# Designing a minibinder against Archease

The target is Archease from an Armatimonadota bacterium.

Target sequence: MCIRWYPSLRMTSERTFTILEHTADKGIYAKGRTMGEAFESAAYGMFSLFVNPKNYVPTASREVQIYADDREQLLWKWLSELIFDFEVEKRLPLDFRITDIDDTHLTAKVYYRKVGEDIEFRGSNVKAVTFHQLEVAEKDGIWHVQVYFDV

Starting binder: MSYLIREAKKIADKVAKVLAKYSKDMQMAFPAPRHAKIAEEFENSTGDEHMDALRRLSALMLMIIDWANDHFGNIFTEDEKRVLEEILKRV

Predicted complex (target, then binder):
């Protein structure tokens, strides 16, 4: 069976991210119409700090299941899992589909390709997700997330 | 390479102890099951699978070591970090 991939991420005014730069730290502010979309936007934004995901096509996918004590820990674990995919497993995540999510649990499908010499990296890789100003909130029907990284 | 592998085993044992000691810290607790699994794969594999497990273990341990030294004092030495970095250059 071939992998079937259809791009799931469409950036709109209500589903997007903004790069935050403050002294030596880098961060992402992301939003979506659901908590899942905000988490997807945050993941896409995190990798956008050092690669352009639009330039590449996924060749594989995997299922992810994460449990946490609250929304902020869930976001932290979600992004940390993807950093491990990149740094440890040499997977470059390119697209993200949160298939189920609540305050303490998510399931997702992560679409990736192998890290290779044809990938153009810019700047420093993300080394870790921090707890600095880590936030997941809903305001006026829109979900907002904020997160900073060690680079 | 046999020297580096022996040192990596010592470092992995130390990382496991540090992860257990700081198990209430989420940044240390989260990678602990992954470290244990990859360490087991390293111990129980041969050939290409053994070298792949060594690479993955070394990459993960460097991340853990950086976190531990940053948050709990200089627990791991520069020599230990250099062993892992050298492994990553070769595998």
């Amino acid at each position: 069976m071939c992998i079937r991939w259809y791009p799931s991420l469409r950036m709109t005014s209500e589903r997007t991210f903004t790069i935050l730069e403050h002294t030596a730290d880098k961060g992402i502010y992301a939003k979506g119409r659901t908590m899942g979309e905000a988490f997807e936007s945050a993941a896409y934004g995190m990798f956008s700090l050092f690669v352009n995901p639009k330039n590449y096509v996924p060749t594989a996918s995997r299922e992810v299941q994460i449990y946490a004590d609250d929304r902020e820990q869930l976001l932290w674990k979600w992004l940390s899992e993807l950093i491990f995919d990149f740094e440890v497993e040499k997977r470059l995540p390119l697209d993200f589909r949160i298939t189920d999510i609540d305050d303490t649990h998510l399931t997702a499908k992560v679409y990736y390709r192998k890290v290779g010499e044809d990938i153009e990296f810019r700047g420093s890789n993300v080394k870790a997700v921090t707890f600095h100003q880590l936030e997941v909130a809903e305001k006026d029907g829109i979900w907002h997330v904020q997160v900073y990284f060690d680079v | 390479m046999s020297y580096l592998i022996r040192e990596a085993k010592k470092i992995a044992d130390k990382v496991a102890k540090v992860l257990a000691k700081y198990s209430k810290d989420m940044q240390m607790a989260f990678p602990a099951p992954r470290h244990a699994k990859i360490a087991e794969e390293f111990e129980n594999s041969t050939g290409d699978e053994h070298m792949d497990a060594l690479r993955r273990l070394s990459a993960l341990m460097l991340m853990i070591i950086d976190w531990a030294n940053d948050h709990f004092g200089n627990i791991f030495t520069e020599d230990e970090k250099r062993v892992l970095e050298e492994i990553l250059k070769r595998v």

All structures and binding outcomes here are computed predictions, not measurements.

Round 1. M63L and W67F, in binder helix 3, make the modelled interaction much weaker. Both original residues touch target Phe84, and neither replacement does. The binder shifts, its Phe67 meeting target Trp76 while its Met26 leaves target Gln73, Trp76 and Lys77. The smaller side chains may fit this surface poorly. The starting design remains the parent, the best design so far.

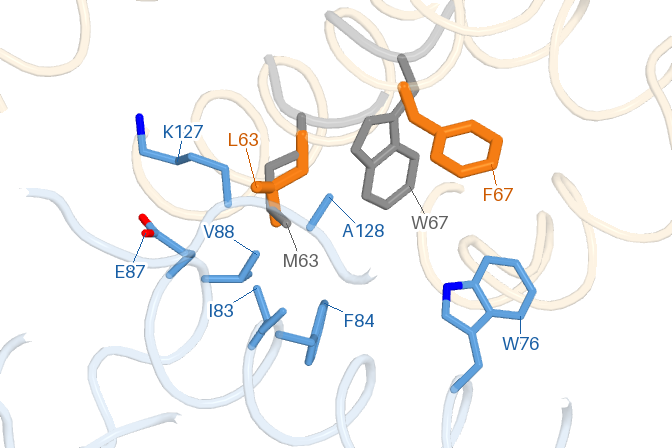
M63L and W67F near target Trp76, Phe84 and Glu87, with old side chains gray, new ones orange and target residues blue. In every panel, a dashed line is a polar contact in that particular model; a bond that most other predictions lack is treated as absent in the text.

Round 2. With R34K in helix 2 and M63D, the modelled interaction gets far weaker. In the parent, Arg34 forms a salt bridge with target Glu81, and Met63 lies against target Phe84 and Glu87. The variant cannot be placed reliably, but an aspartate beside a nonpolar ring and another acid is a plausible liability.

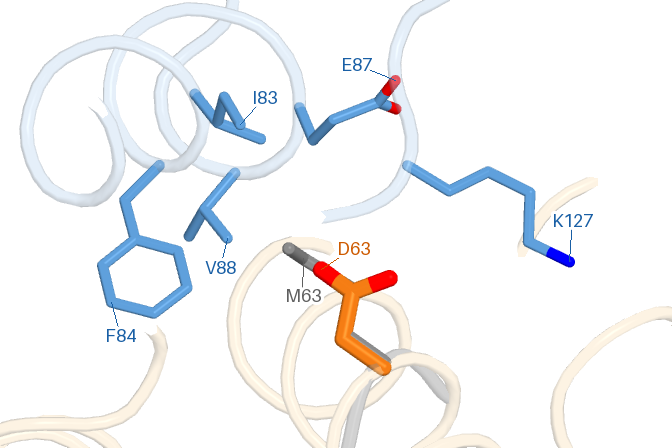
M63D overlaid on the parent's pose, near target Phe84, Glu87 and Val88.

Round 3. Pairing F30I with R34K, both in helix 2, greatly weakens the modelled interaction. Binder Lys34 keeps arginine's contacts with target Glu81 and Phe84. Binder Ile30 still reaches target Trp76 and Lys77 but loses Ser80 and Phe84, suggesting that a short, branched side chain cannot cover the same ground as a ring.

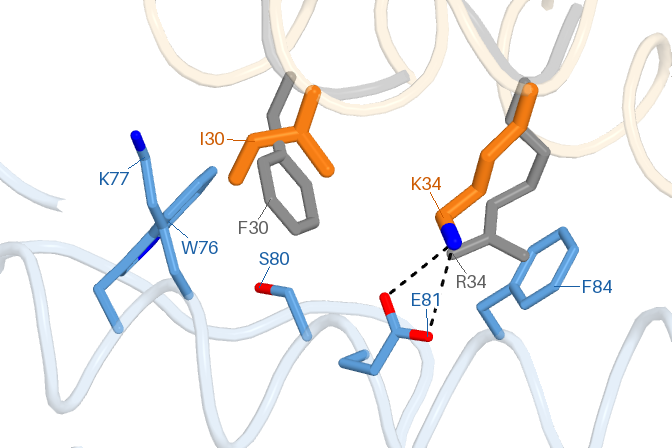
F30I and R34K with target Trp76, Ser80, Glu81 and Phe84.

Round 4. M26F in helix 2 and L60E in helix 3 leave the modelled interaction much weaker. The binder moves, and its Phe26 loses methionine's contacts with target Gln73, Trp76, Lys77 and Phe131. Binder Glu60 stays against target Phe84 and Val88, putting a charge on a nonpolar patch. Either mutation could be responsible.

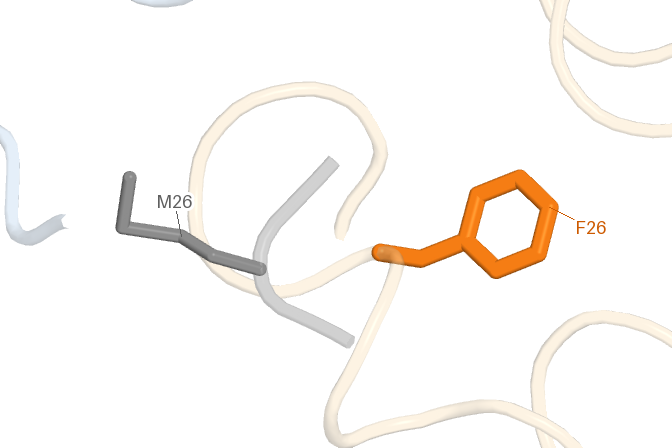
M26F, with the parent overlaid on the new pose.

Round 5. R34K and H50R make the modelled interaction stronger, and both enter the new parent. Binder Lys34 preserves the salt bridge to target Glu81, while binder Arg50, in helix 3, has no lasting contact. Elsewhere, binder Gln27 gains a hydrogen bond to the backbone of target Val129, and target Phe84 trades binder Phe30 and Pro31 for Ile38. This repacking may help, though the round does not separate the two mutations.

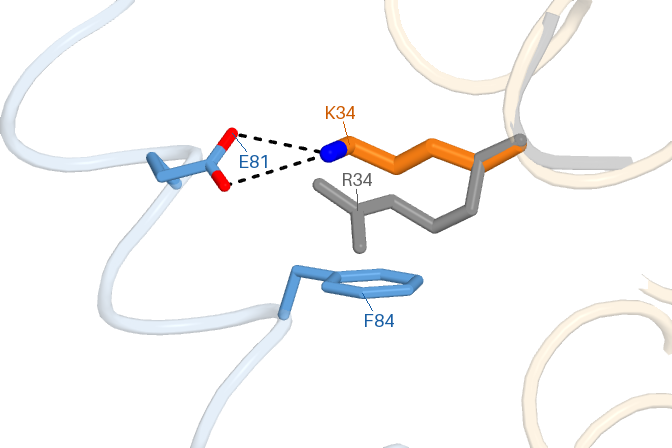
R34K with target Glu81 and Phe84.

Round 6. After A8L in helix 1, T46S in a loop and R90E in helix 4, the modelled interaction is about the same. All three lie outside the interface before and after. Binder Trp67 picks up a contact with target Ala128 without evident benefit, and the parent stays.

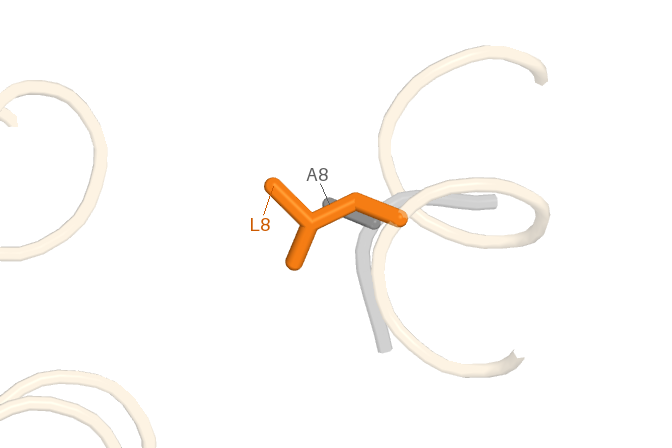
A8L, with no target residue near enough to draw.

Round 7. K34H and I38Y in helix 2, with R55W in helix 3, weaken the modelled interaction sharply. No dependable pose emerges. The parent's Lys34 pairs with target Glu81, its Ile38 touches target Phe84, and its Arg55 hydrogen-bonds to the backbone of target Val88. Replacing them with rings may cost polar interactions and crowd the site.

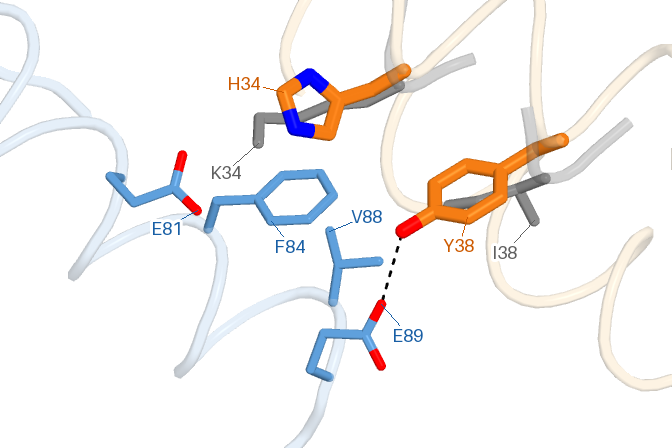
K34H and I38Y with target Glu81, Phe84, Val88 and Glu89.

Round 8. Q27W, K34W and M63Q give a far weaker modelled interaction. In the parent, these positions engage target Trp76, Val129, Glu81, Phe84 and Glu87. Now the binder sits differently and none of the three holds a contact, perhaps because the bulky tryptophans cannot fit the original arrangement.

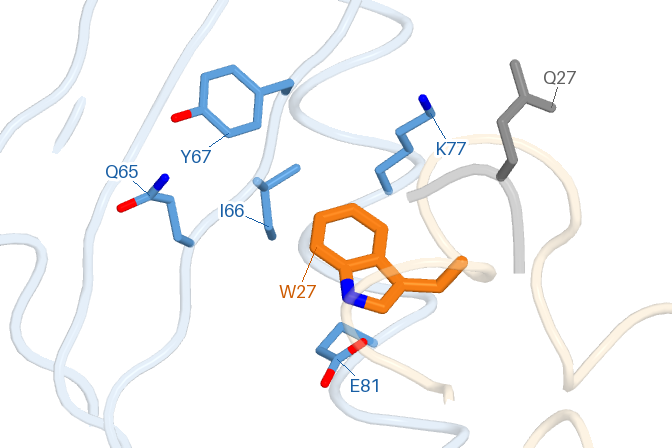
Q27W with the parent overlaid on the new pose, showing target Tyr67, Lys77 and Glu81.

Round 9. With Q27L, F30I and K34F, the modelled interaction again gets much weaker. The new contacts are too uncertain to read. Chemically, the new side chains can form neither the hydrogen bond to target Val129 nor the salt bridge to target Glu81, and the binder also gives up its ring against target Trp76.

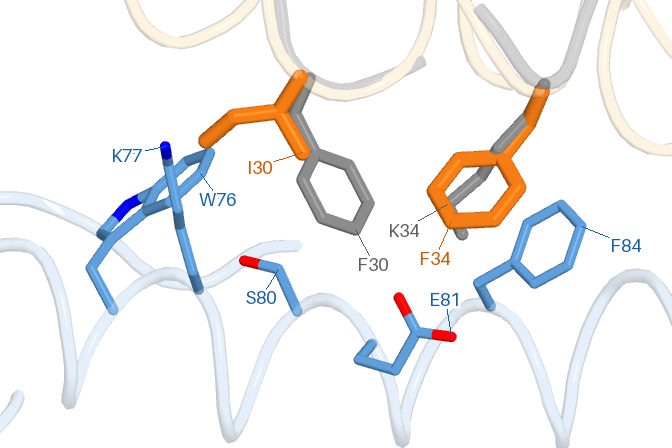
K34F and F30I overlaid on the parent's pose, near target Trp76, Glu81 and Phe84.

Round 10. K21E in helix 1, K34R and D48E in helix 3 greatly weaken the modelled interaction. Binder Arg34 keeps lysine's contacts with target Glu81 and Phe84 but approaches target Arg62, and binder Met63 replaces Ile38 against that phenylalanine. Repulsion between the arginines is a possible cause, although the other two mutations, both outside the interface, could act indirectly.

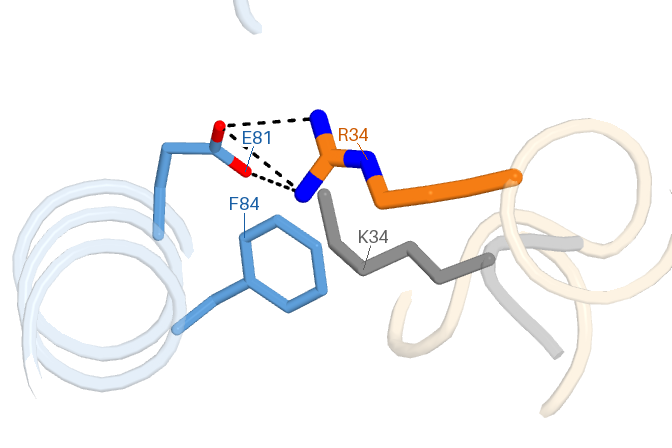
K34R with target Glu81 and Phe84.

Round 11. A8L, together with E40K in helix 2, leaves the modelled interaction essentially unchanged. Neither position engages the target with either side chain, which may be why even a charge reversal is tolerated. Neither mutation is kept.

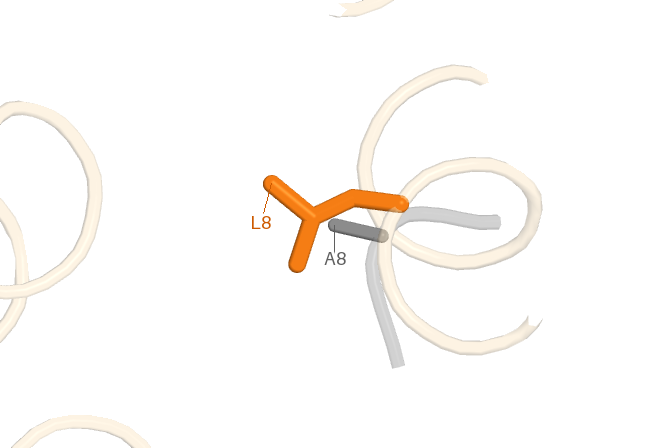
A8L, with no target residue within drawing range.

Round 12. A8L and A12K in helix 1, plus P31W in helix 2, strengthen the modelled interaction, and this variant becomes the parent. None of these positions holds a persistent contact before or after. Binder Gln27 even loses its hydrogen bond to target Val129, and binder Ala59 eases away from target Val88, so the contacts do not explain the gain.

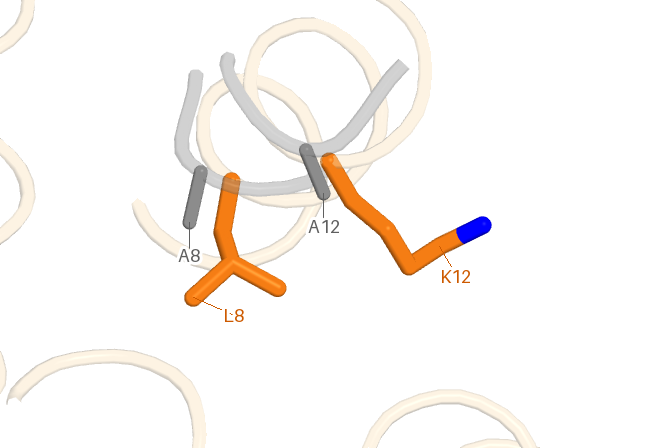
A8L and A12K, with no target residue close enough to show.

Round 13. F30G, R56M and L60K make the modelled interaction far weaker, with no trustworthy pose. Glycine removes the ring that meets target Trp76, Ser80 and Glu81. In helix 3, methionine cannot reproduce binder Arg56's salt bridge to target Glu89, and lysine brings charge where leucine covers target Phe84 and Val88. All three could contribute.

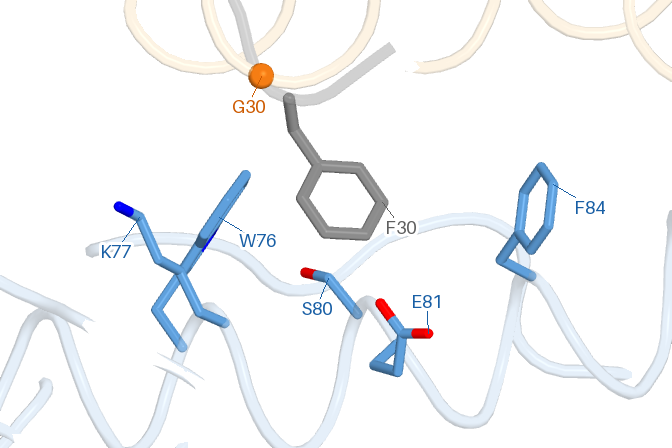
F30G overlaid on the parent's pose, near target Trp76, Ser80 and Glu81.

Round 14. Under F30T and M63T, the modelled interaction gets much weaker. Binder Thr30 only grazes target Trp76, losing phenylalanine's contacts with target Ser80 and Glu81, and binder Thr63 loses methionine's contact with target Glu87. Threonine seems too short for either position.

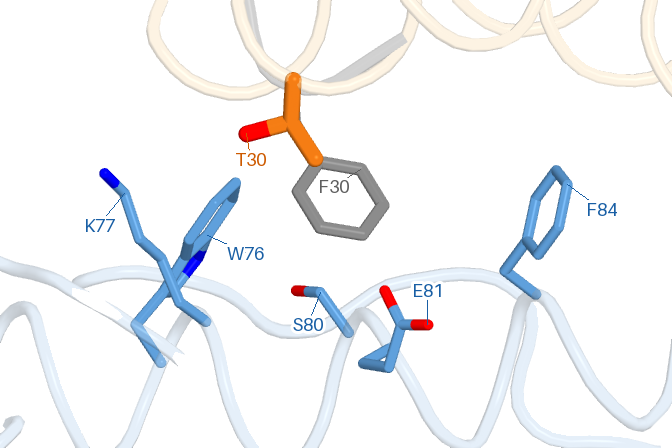
F30T with target Trp76, Ser80 and Glu81.

Round 15. K34L and R56K weaken the modelled interaction. Binder Leu34 still touches target Phe84 but cannot pair with target Glu81, which also loses contact with binder Phe30. Binder Lys56 keeps the salt bridge to target Glu89, though with less packing than arginine. The missing charge at position 34 is therefore the likelier cause.

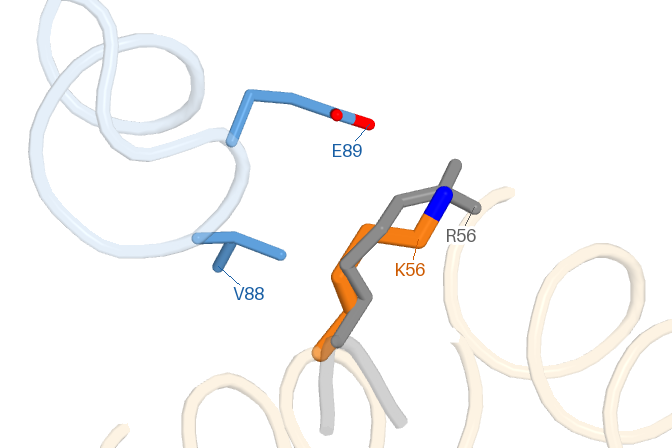
R56K with target Val88 and Glu89.

Round 16. L8A, R50Q and, in helix 4, E85Q make little difference to the modelled interaction, so the parent stays. These positions remain outside the interface. Although binder Leu8 and Arg50 each arrive with an earlier gain, neither appears essential.

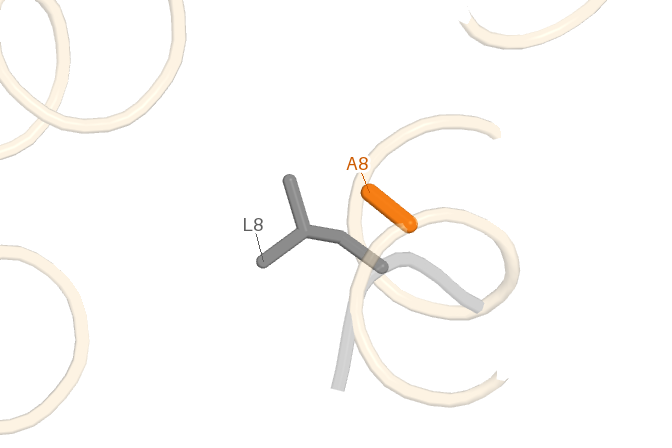
L8A, with no target residue near enough to draw.

Round 17. R56L, A59I and L60E, all in helix 3, yield a weaker modelled interaction. Binder Leu56 and Ile59 both rest on target Val88, but the salt bridge to target Glu89 disappears, as does binder Arg55's hydrogen bond. Binder Glu60 puts an acid where leucine meets target Phe84 and Val88. New packing by binder Trp31 and Met63 on target Phe84 apparently fails to compensate.

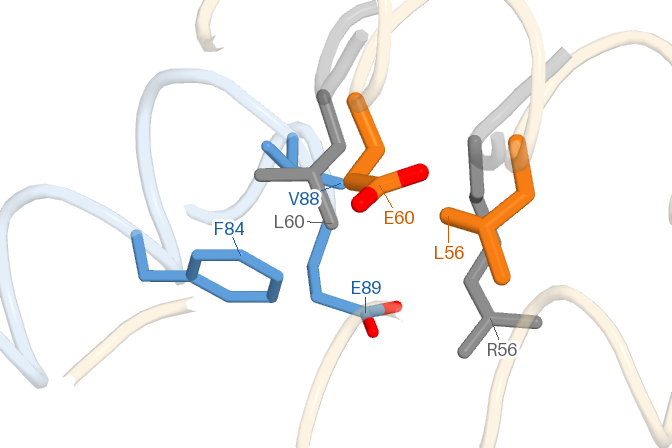
R56L and L60E with target Phe84, Val88 and Glu89.

The best design overall comes from round 12 and carries A8L, A12K, P31W, R34K and H50R. Its modelled interaction is much stronger than the starting binder's, and its interface is predicted with confidence.

Final binder: MSYLIRELKKIKDKVAKVLAKYSKDMQMAFWAPKHAKIAEEFENSTGDERMDALRRLSALMLMIIDWANDHFGNIFTEDEKRVLEEILKRV

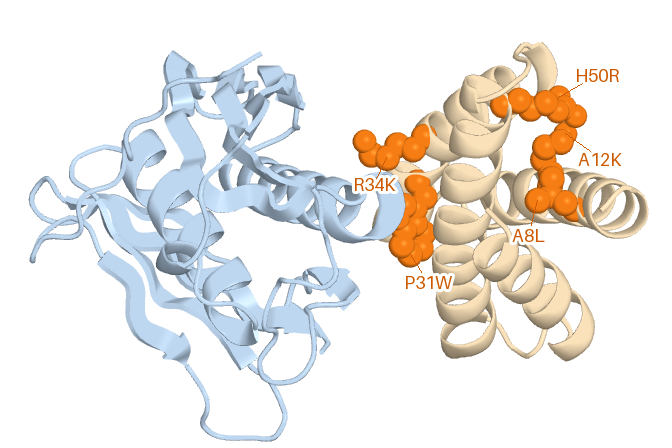
The final complex, with the target pale blue, the binder pale orange and side chains that differ from the start as orange spheres.

The predictions favor a binder whose helices 2 and 3 cover target Trp76, Phe84 and Val88 with nonpolar side chains and offer positive charges to the neighboring acids. On the binder, that means Met26 and an aromatic Phe30, alongside Gln27, at the tryptophan, with Ile38 and Leu60 over the phenylalanine and a long Met63 reaching target Glu87. Binder Lys34 pairs with target Glu81, binder Arg56 pairs with target Glu89, and binder Arg55 hydrogen-bonds to the backbone of target Val88.

The predictions disfavor shrinking binder positions 30 or 63, charging position 60, or removing the positive charge at 34 or 56. Lysine may suit position 34 better than arginine, and positions outside the interface are generally more forgiving. Because every round combines mutations, each of these preferences remains an inference.